# Editing an antibody Fv against a pentapeptide repeat protein

The target is a pentapeptide repeat-containing protein from Gammaproteobacteria.

Target sequence: SDLAGGDFRGLDLRLLDAARVDFSDAYFRGADLRGVDLREARLEGASLAHAQISGTYFPLRLAPDEIRMSVNFGTRLRYLPEP

Starting heavy chain (HC) and light chain (LC), each numbered sequentially: VH: EVKLEESGGGLVQPGGSMKLSCAASGFTFSRYPMDWVRQSPEKGLEWVAEIDTKPYNYAIHYAESVKGRFTVSRDDSKSSVYLQMNSLRAEDTGIYYCSGYVLDYWGQGTLVTVSA VL: QVVLTQSPGIMSASPGEKVTITCSASSSVDFVYWFQQKPGTSPKLWIYSTSDLASGVPARFRGSGSGTSYSLTISRMEAEDAATYYCQQVEEHPITFGGGTKLEIK

In silico complex, binder last:
Amino acid sequence: SDLAGGDFRGLDLRLLDAARVDFSDAYFRGADLRGVDLREARLEGASLAHAQISGTYFPLRLAPDEIRMSVNFGTRLRYLPEP
Amino acid sequence: EVKLEESGGGLVQPGGSMKLSCAASGFTFSRYPMDWVRQSPEKGLEWVAEIDTKPYNYAIHYAESVKGRFTVSRDDSKSSVYLQMNSLRAEDTGIYYCSGYVLDYWGQGTLVTVSA
Amino acid sequence: QVVLTQSPGIMSASPGEKVTITCSASSSVDFVYWFQQKPGTSPKLWIYSTSDLASGVPARFRGSGSGTSYSLTISRMEAEDAATYYCQQVEEHPITFGGGTKLEIK
């Protein structure tokens, strides 16, 4: 399936097994991601506008402020630069 | 209450220099990229420059029309962003706003007039 | 760079009329933002992420679109809606704005 650039807007994804899934540039506007483990997923460029993210685990390279901006304003997620 | 206040505009001759300042309050300034946007009757709104936050190494981007002439900088300890403008041209005339554009924060602007 | 073309450049609408302003992108983008500006004031974020109304924006406003075609719609024009509206993309640098649509009340 085409998961990079995928359209997941408004979906209930709480049962999603996201291990090693590529969600680069994906749209999660209004999606329910509560409790989902995304630590091994790729999310660069994804948008989280109005997604429900209580208890969601994010990759360490995504700064908390970057996630909050995406949830609040729909901005595309950017990974922190490599050391 | 969020406030952004630009200063430093005025009249300047072509080829001259000017430094604009923007002081921010009412939000955690260091968390957000900051931008300069200018406005003129001829070109409407035109993005000028952006400076990112410390975790992103203060990455900087410029509009092509100002590259090599303008320098954006920020001082997180003073909650301020600056725009150093050199080699000014008539087409640089306009109202200059500082903005956190994704966050709906705009100052009232400062007028820059480049005229002989 | 992504060029945003707004249409119309200027228009008038009577109170109660439906208004539609368009924003066409030269290449596909995922989101546009809309700003409202009245004379003598700075622009204000009006619609973010294509369809989400900013705080305090009346419900008669609606944003829609995808890809290269976006619009701002006012279901029933009111006098206070007379302003210039700009679309913006922030997906790629350089960040670009549309040329603006001046909306006047008849």

All structures and binding effects described here are computed, not measured.

Mutant 1. Carrying LC Y33W and LC D52E, the antibody is predicted to bind more weakly than the starting sequence, which remains the working design. LC Y33, in CDR-L1, hydrogen-bonds to the backbone of target F73, while LC D52, in CDR-L2, forms a salt bridge with target R29 and a hydrogen bond with target H50. Larger side chains may upset this geometry, but the mutant cannot be placed reliably, and neither edit can be singled out.

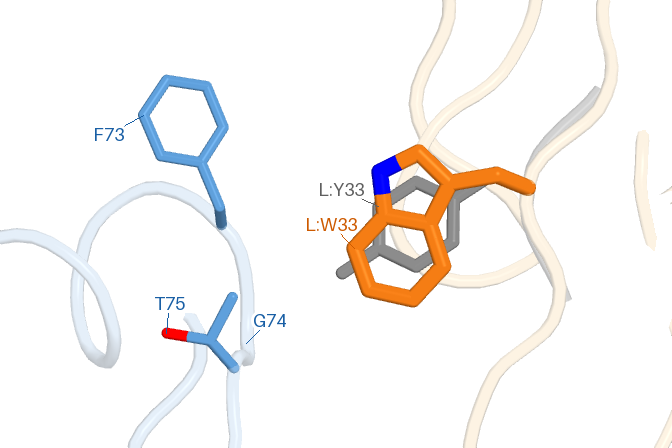
LC Y33W, with the old side chain in gray, the new one in orange, and target F73, G74 and T75 in blue. Throughout, dashed lines are the polar contacts of just the one model drawn; the text goes by what most predictions agree on, which may be fewer bonds.

Mutant 2. For HC Y56L with LC D30E, the predicted binding outlook is negative. HC Y56, in CDR-H2, hydrogen-bonds to target E66 and the R78 backbone, and lies against target R78, L80 and P81. LC D30, in CDR-L1, engages target Y27 and R76. Leucine lacks tyrosine's ring and hydroxyl, and glutamate moves the charge outward. Either could matter, but there is no dependable model of the new contacts.

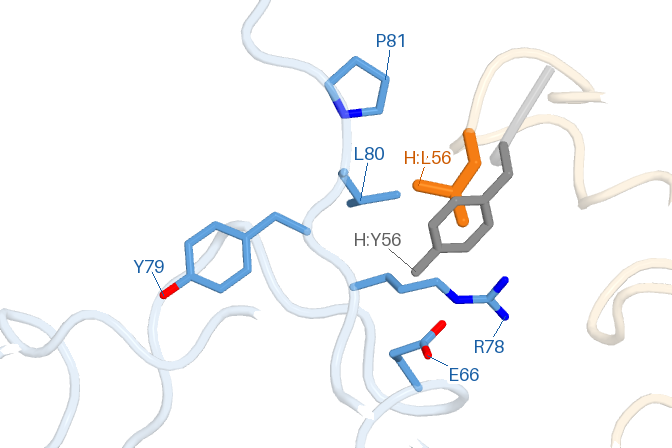
HC Y56L beside target E66, R78, L80 and P81.

Mutant 3. LC S49I is predicted to favor complex formation and enters the working design. This CDR-L2 position exchanges a hydrogen bond to the target F73 backbone for packing against target A49, H50 and F73. Covering that patch with a nonpolar side chain apparently outweighs both the lost bond and the packing lost elsewhere, between LC F31 and target S47 and between LC Y48 and target F73.

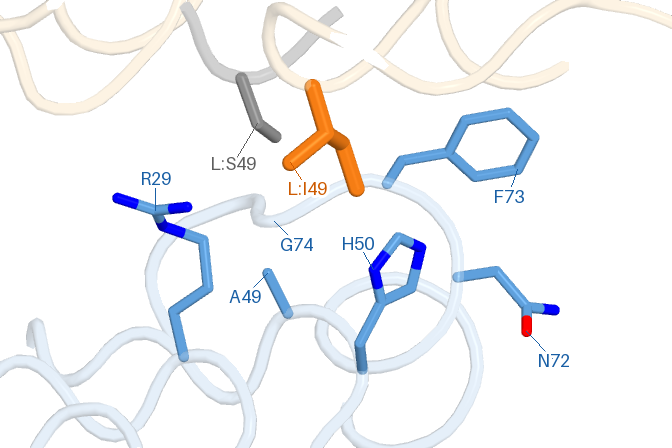
LC S49I beside target A49, H50 and F73.

Mutant 4. HC D52E with LC I49W is computed to make a far worse binder. HC D52, in CDR-H2, normally forms a salt bridge with target R78. Glutamate keeps that charge at a longer reach, and tryptophan may be too bulky for the patch LC I49 covers. With both edits present and no trustworthy pose, the cause stays open.

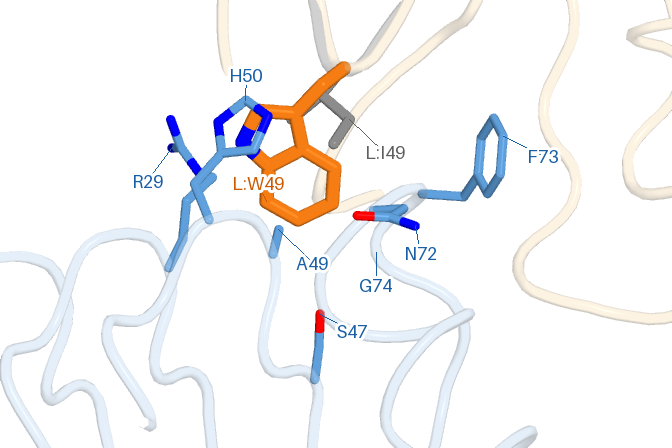
LC I49W laid onto the earlier design's pose, near target A49, H50 and F73.

Mutant 5. For LC V90I, the prediction is that binding goes up, and the edit is kept. Valine at this CDR-L3 position has no consistent contact with the target, whereas isoleucine just grazes target F73 and T75. The extra carbon may fill a small gap, although such light contact is only a partial explanation.

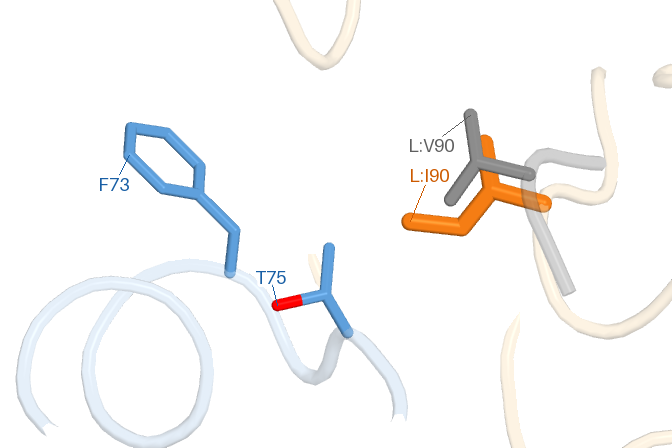
LC V90I beside target F73 and T75.

Mutant 6. With HC R31Y, the modelled interaction is far weaker than that of the working design. The CDR-H1 arginine forms a salt bridge with target D65, despite sitting near the positive target R68. Tyrosine only rests against target D65. HC Y32 and HC V102 gain packing with target M69, but LC D30 loses a salt bridge that it makes by now with target R29. The lost charge pairs seem to be worth more than the added packing.

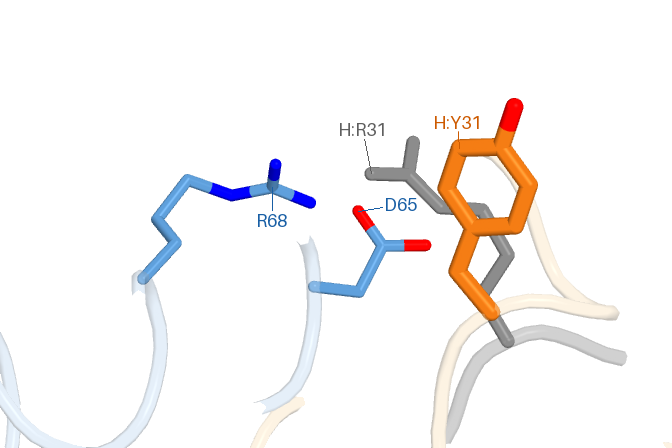
HC R31Y beside target D65 and R68.

Mutant 7. For LC I49Y, the computed binding outlook is strongly negative. Tyrosine still covers target A49, H50 and F73, and adds packing with target N72. It also hydrogen-bonds to the backbone of target V71, N72 and F73, and through its own backbone to target R29. These richer contacts do not explain the result. The cost may lie elsewhere: LC D30 loses its bridge to target R29, and LC E91 its packing with target Y27.

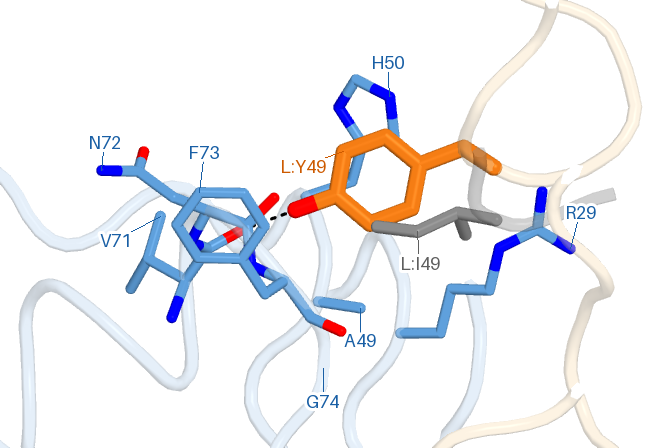
LC I49Y among target R29, A49, H50, V71, N72 and F73.

Mutant 8. HC V102I is expected to leave complex formation about unchanged, so the working design keeps valine. This CDR-H3 residue already sits against target F73 and T75, and isoleucine also reaches target M69. The site appears to have room for a slightly larger nonpolar group without rewarding it.

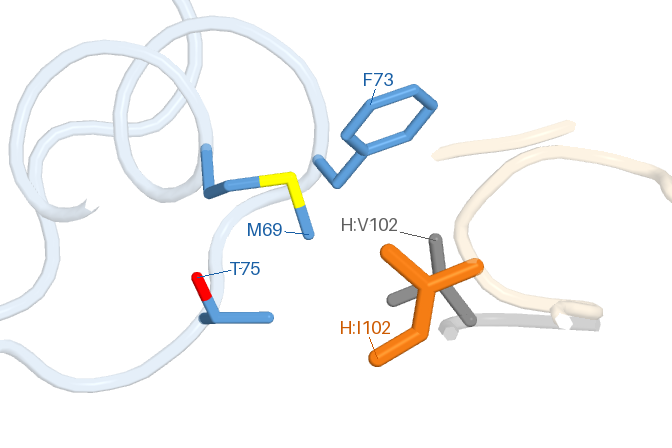
HC V102I beside target M69, F73 and T75.

Mutant 9. LC I49S, a return to the original residue, is predicted to make a far worse binder. Serine recovers its hydrogen bond to the target F73 backbone, and its own backbone bonds to target R29, but the packing with target A49, H50 and F73 disappears. LC D30 also loses its bridge to target R29, and LC E91 its hold on target Y27. This supports the value of isoleucine here, now with LC I90 present.

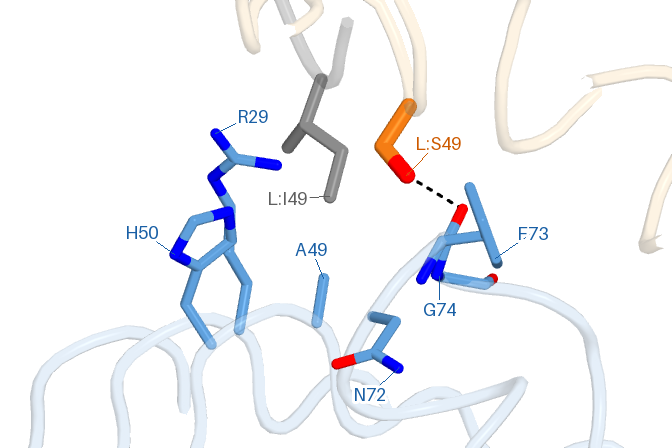
LC I49S beside target R29, A49, H50 and F73.

Mutant 10. The call for HC D104G is that predicted binding stays roughly flat, and the edit is not kept. The CDR-H3 aspartate only brushes target F73, and glycine makes no lasting contact, while HC V102 gains packing with target M69. The aspartate side chain probably contributes little to the interface.

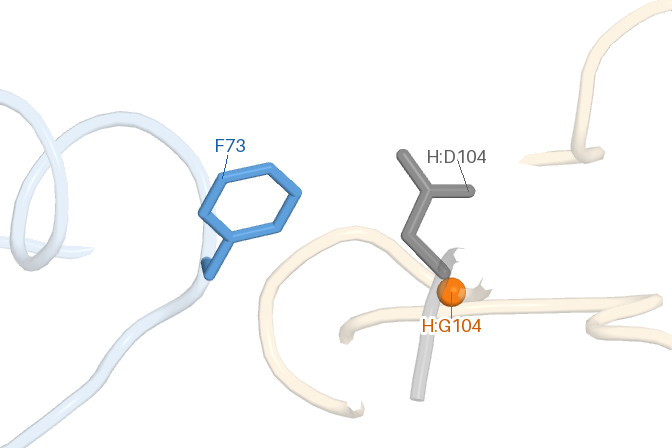
HC D104G near target F73.

Mutant 11. Carrying LC D30G and LC Y33K, the antibody is modelled to bind far more weakly than the working design. LC D30 now bridges target R9 and R29 and lies against target Y27, whereas glycine only skims target R9 and Y27. LC K33 loses the tyrosine's hydrogen bond to the target F73 backbone, and LC E91 lets go of target Y27. New contacts from HC V102, HC D104 and LC I49 apparently cannot compensate, though each edit's share is unknown.

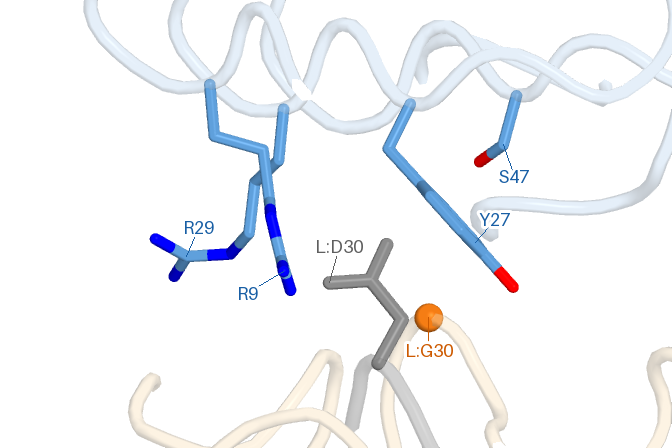
LC D30G beside target R9, Y27 and R29.

Mutant 12. For HC Y56S with LC D30I, the predicted outlook is much poorer binding. Serine is probably too short to replace the tyrosine's hydrogen bond to target E66 or its packing with target R78, L80 and P81. Isoleucine has no charge to offer target R9 and R29. Both explanations rest on chemistry alone, since the mutant's placement on the target is uncertain.

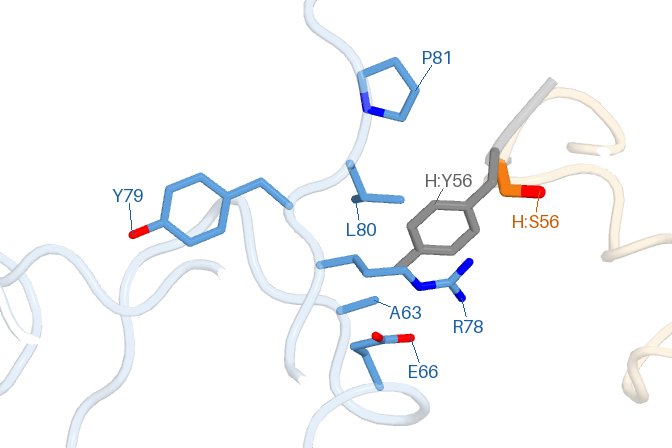
HC Y56S laid onto the earlier design's pose, near target E66, R78, L80 and P81.

Mutant 13. LC I49N is predicted to strongly disfavor complex formation. Asparagine hydrogen-bonds to the backbone of target F73 and G74 and still touches F73, but leaves target A49 and H50. LC D30 switches its salt bridges from target R9 and R29 to target R76. Because asparagine is close to isoleucine in size, the result suggests that nonpolar character matters here as well as fit.

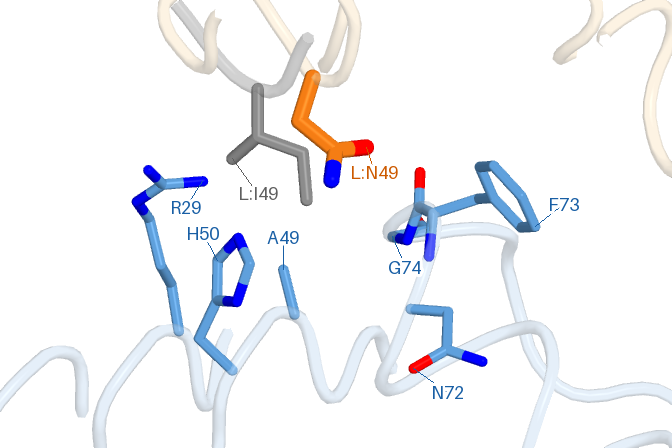
LC I49N beside target A49, H50, F73 and G74.

Mutant 14. HC Y56D is expected to make a worse binder. Aspartate holds no stable target contact, giving up the hydrogen bond to target E66 and the packing with target R78, L80 and P81. HC E50 gains a salt bridge to target R78, and HC D52 packs against that arginine, but this seems insufficient. As a lone edit, it gives direct evidence that the predictions prefer tyrosine here.

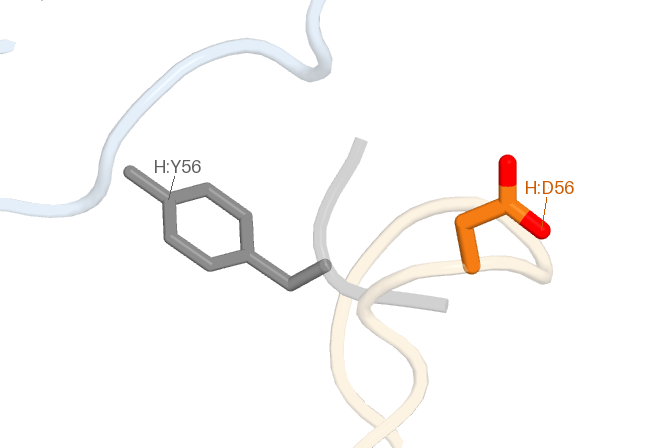
HC Y56D, with the old binder laid onto the new pose and no target residue close enough to draw.

Mutant 15. For HC D52L with LC E91D, predicted binding rises sharply, and both edits join the working design. Leucine trades the salt bridge to target R78 for packing against it, while HC E50 takes over the charge pairing. In CDR-L3, the shorter LC D91 stops packing against target R76 but keeps the salt bridge and backbone hydrogen bond to it, along with the contacts to target Y27. LC I90 also settles against target T75. A snugger fit is plausible, but neither edit can be credited alone.

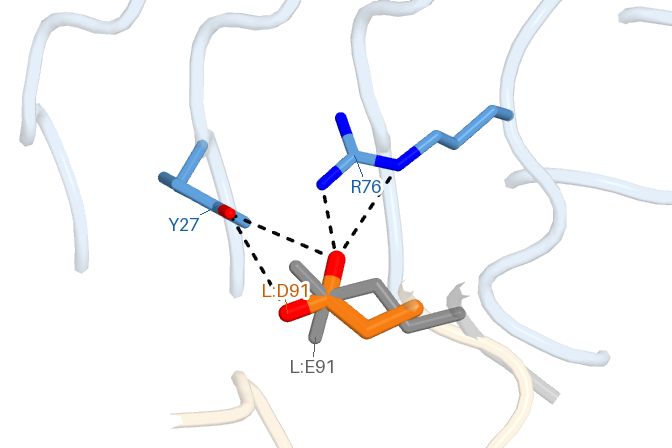
LC E91D beside target Y27 and R76.

Mutant 16. With LC D30R, the computed interaction is far weaker than that of the working design. Aspartate pairs with target R9 and R29 and rests on target Y27, whereas arginine finds no steady partner, probably because like charges repel. The binder shifts: LC I49 leaves target H50, LC I90 leaves target T75, and LC D91 loses its hydrogen bond to target Y27.

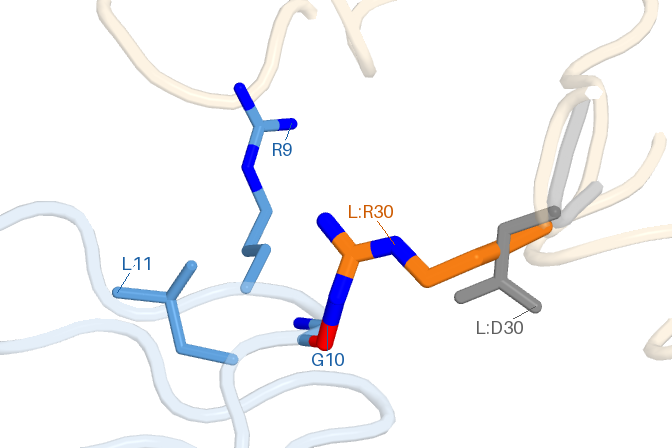
LC D30R, with the old binder laid onto the new pose, near target R9, G10 and L11.

The best design overall is mutant 15, which carries HC D52L, LC S49I, LC V90I and LC E91D. It is predicted to bind far better than the start, with a confidently modelled interface.

Final sequences: VH: EVKLEESGGGLVQPGGSMKLSCAASGFTFSRYPMDWVRQSPEKGLEWVAEILTKPYNYAIHYAESVKGRFTVSRDDSKSSVYLQMNSLRAEDTGIYYCSGYVLDYWGQGTLVTVSA VL: QVVLTQSPGIMSASPGEKVTITCSASSSVDFVYWFQQKPGTSPKLWIYITSDLASGVPARFRGSGSGTSYSLTISRMEAEDAATYYCQQIDEHPITFGGGTKLEIK

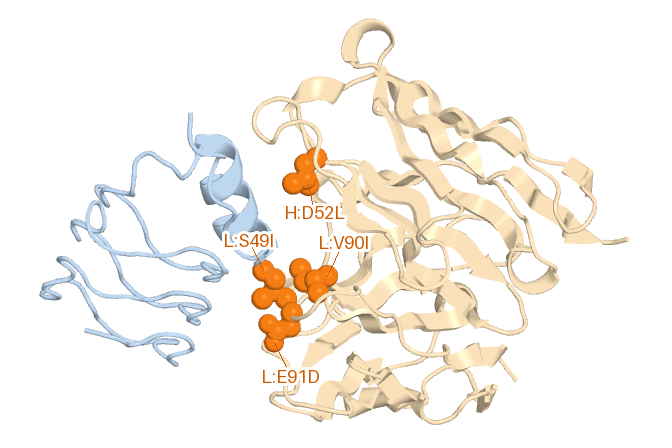
The whole final complex, with the target in pale blue, the binder in pale orange and the side chains that differ from the start as orange spheres.

Against this target, the predictions favor medium-sized nonpolar side chains around target F73. LC I49 covers target A49, H50 and F73, LC I90 meets target T75, and either valine or isoleucine serves at HC 102. They also favor complementary charges: LC D30 for target R9 and R29, LC D91 for target R76, HC R31 for target D65, and HC E50 for target R78, with HC L52 packed alongside. HC L52 and LC D91 are supported only as a pair. Tyrosine suits HC 56, where it combines packing with hydrogen bonds, and probably LC 33, although that position is never edited alone.

The predictions disfavor serine, asparagine or tyrosine at LC 49, arginine at LC 30, tyrosine at HC 31 and aspartate at HC 56. Extra hydrogen bonds or packing do not by themselves improve predicted binding, especially when a salt bridge is lost and nothing replaces it.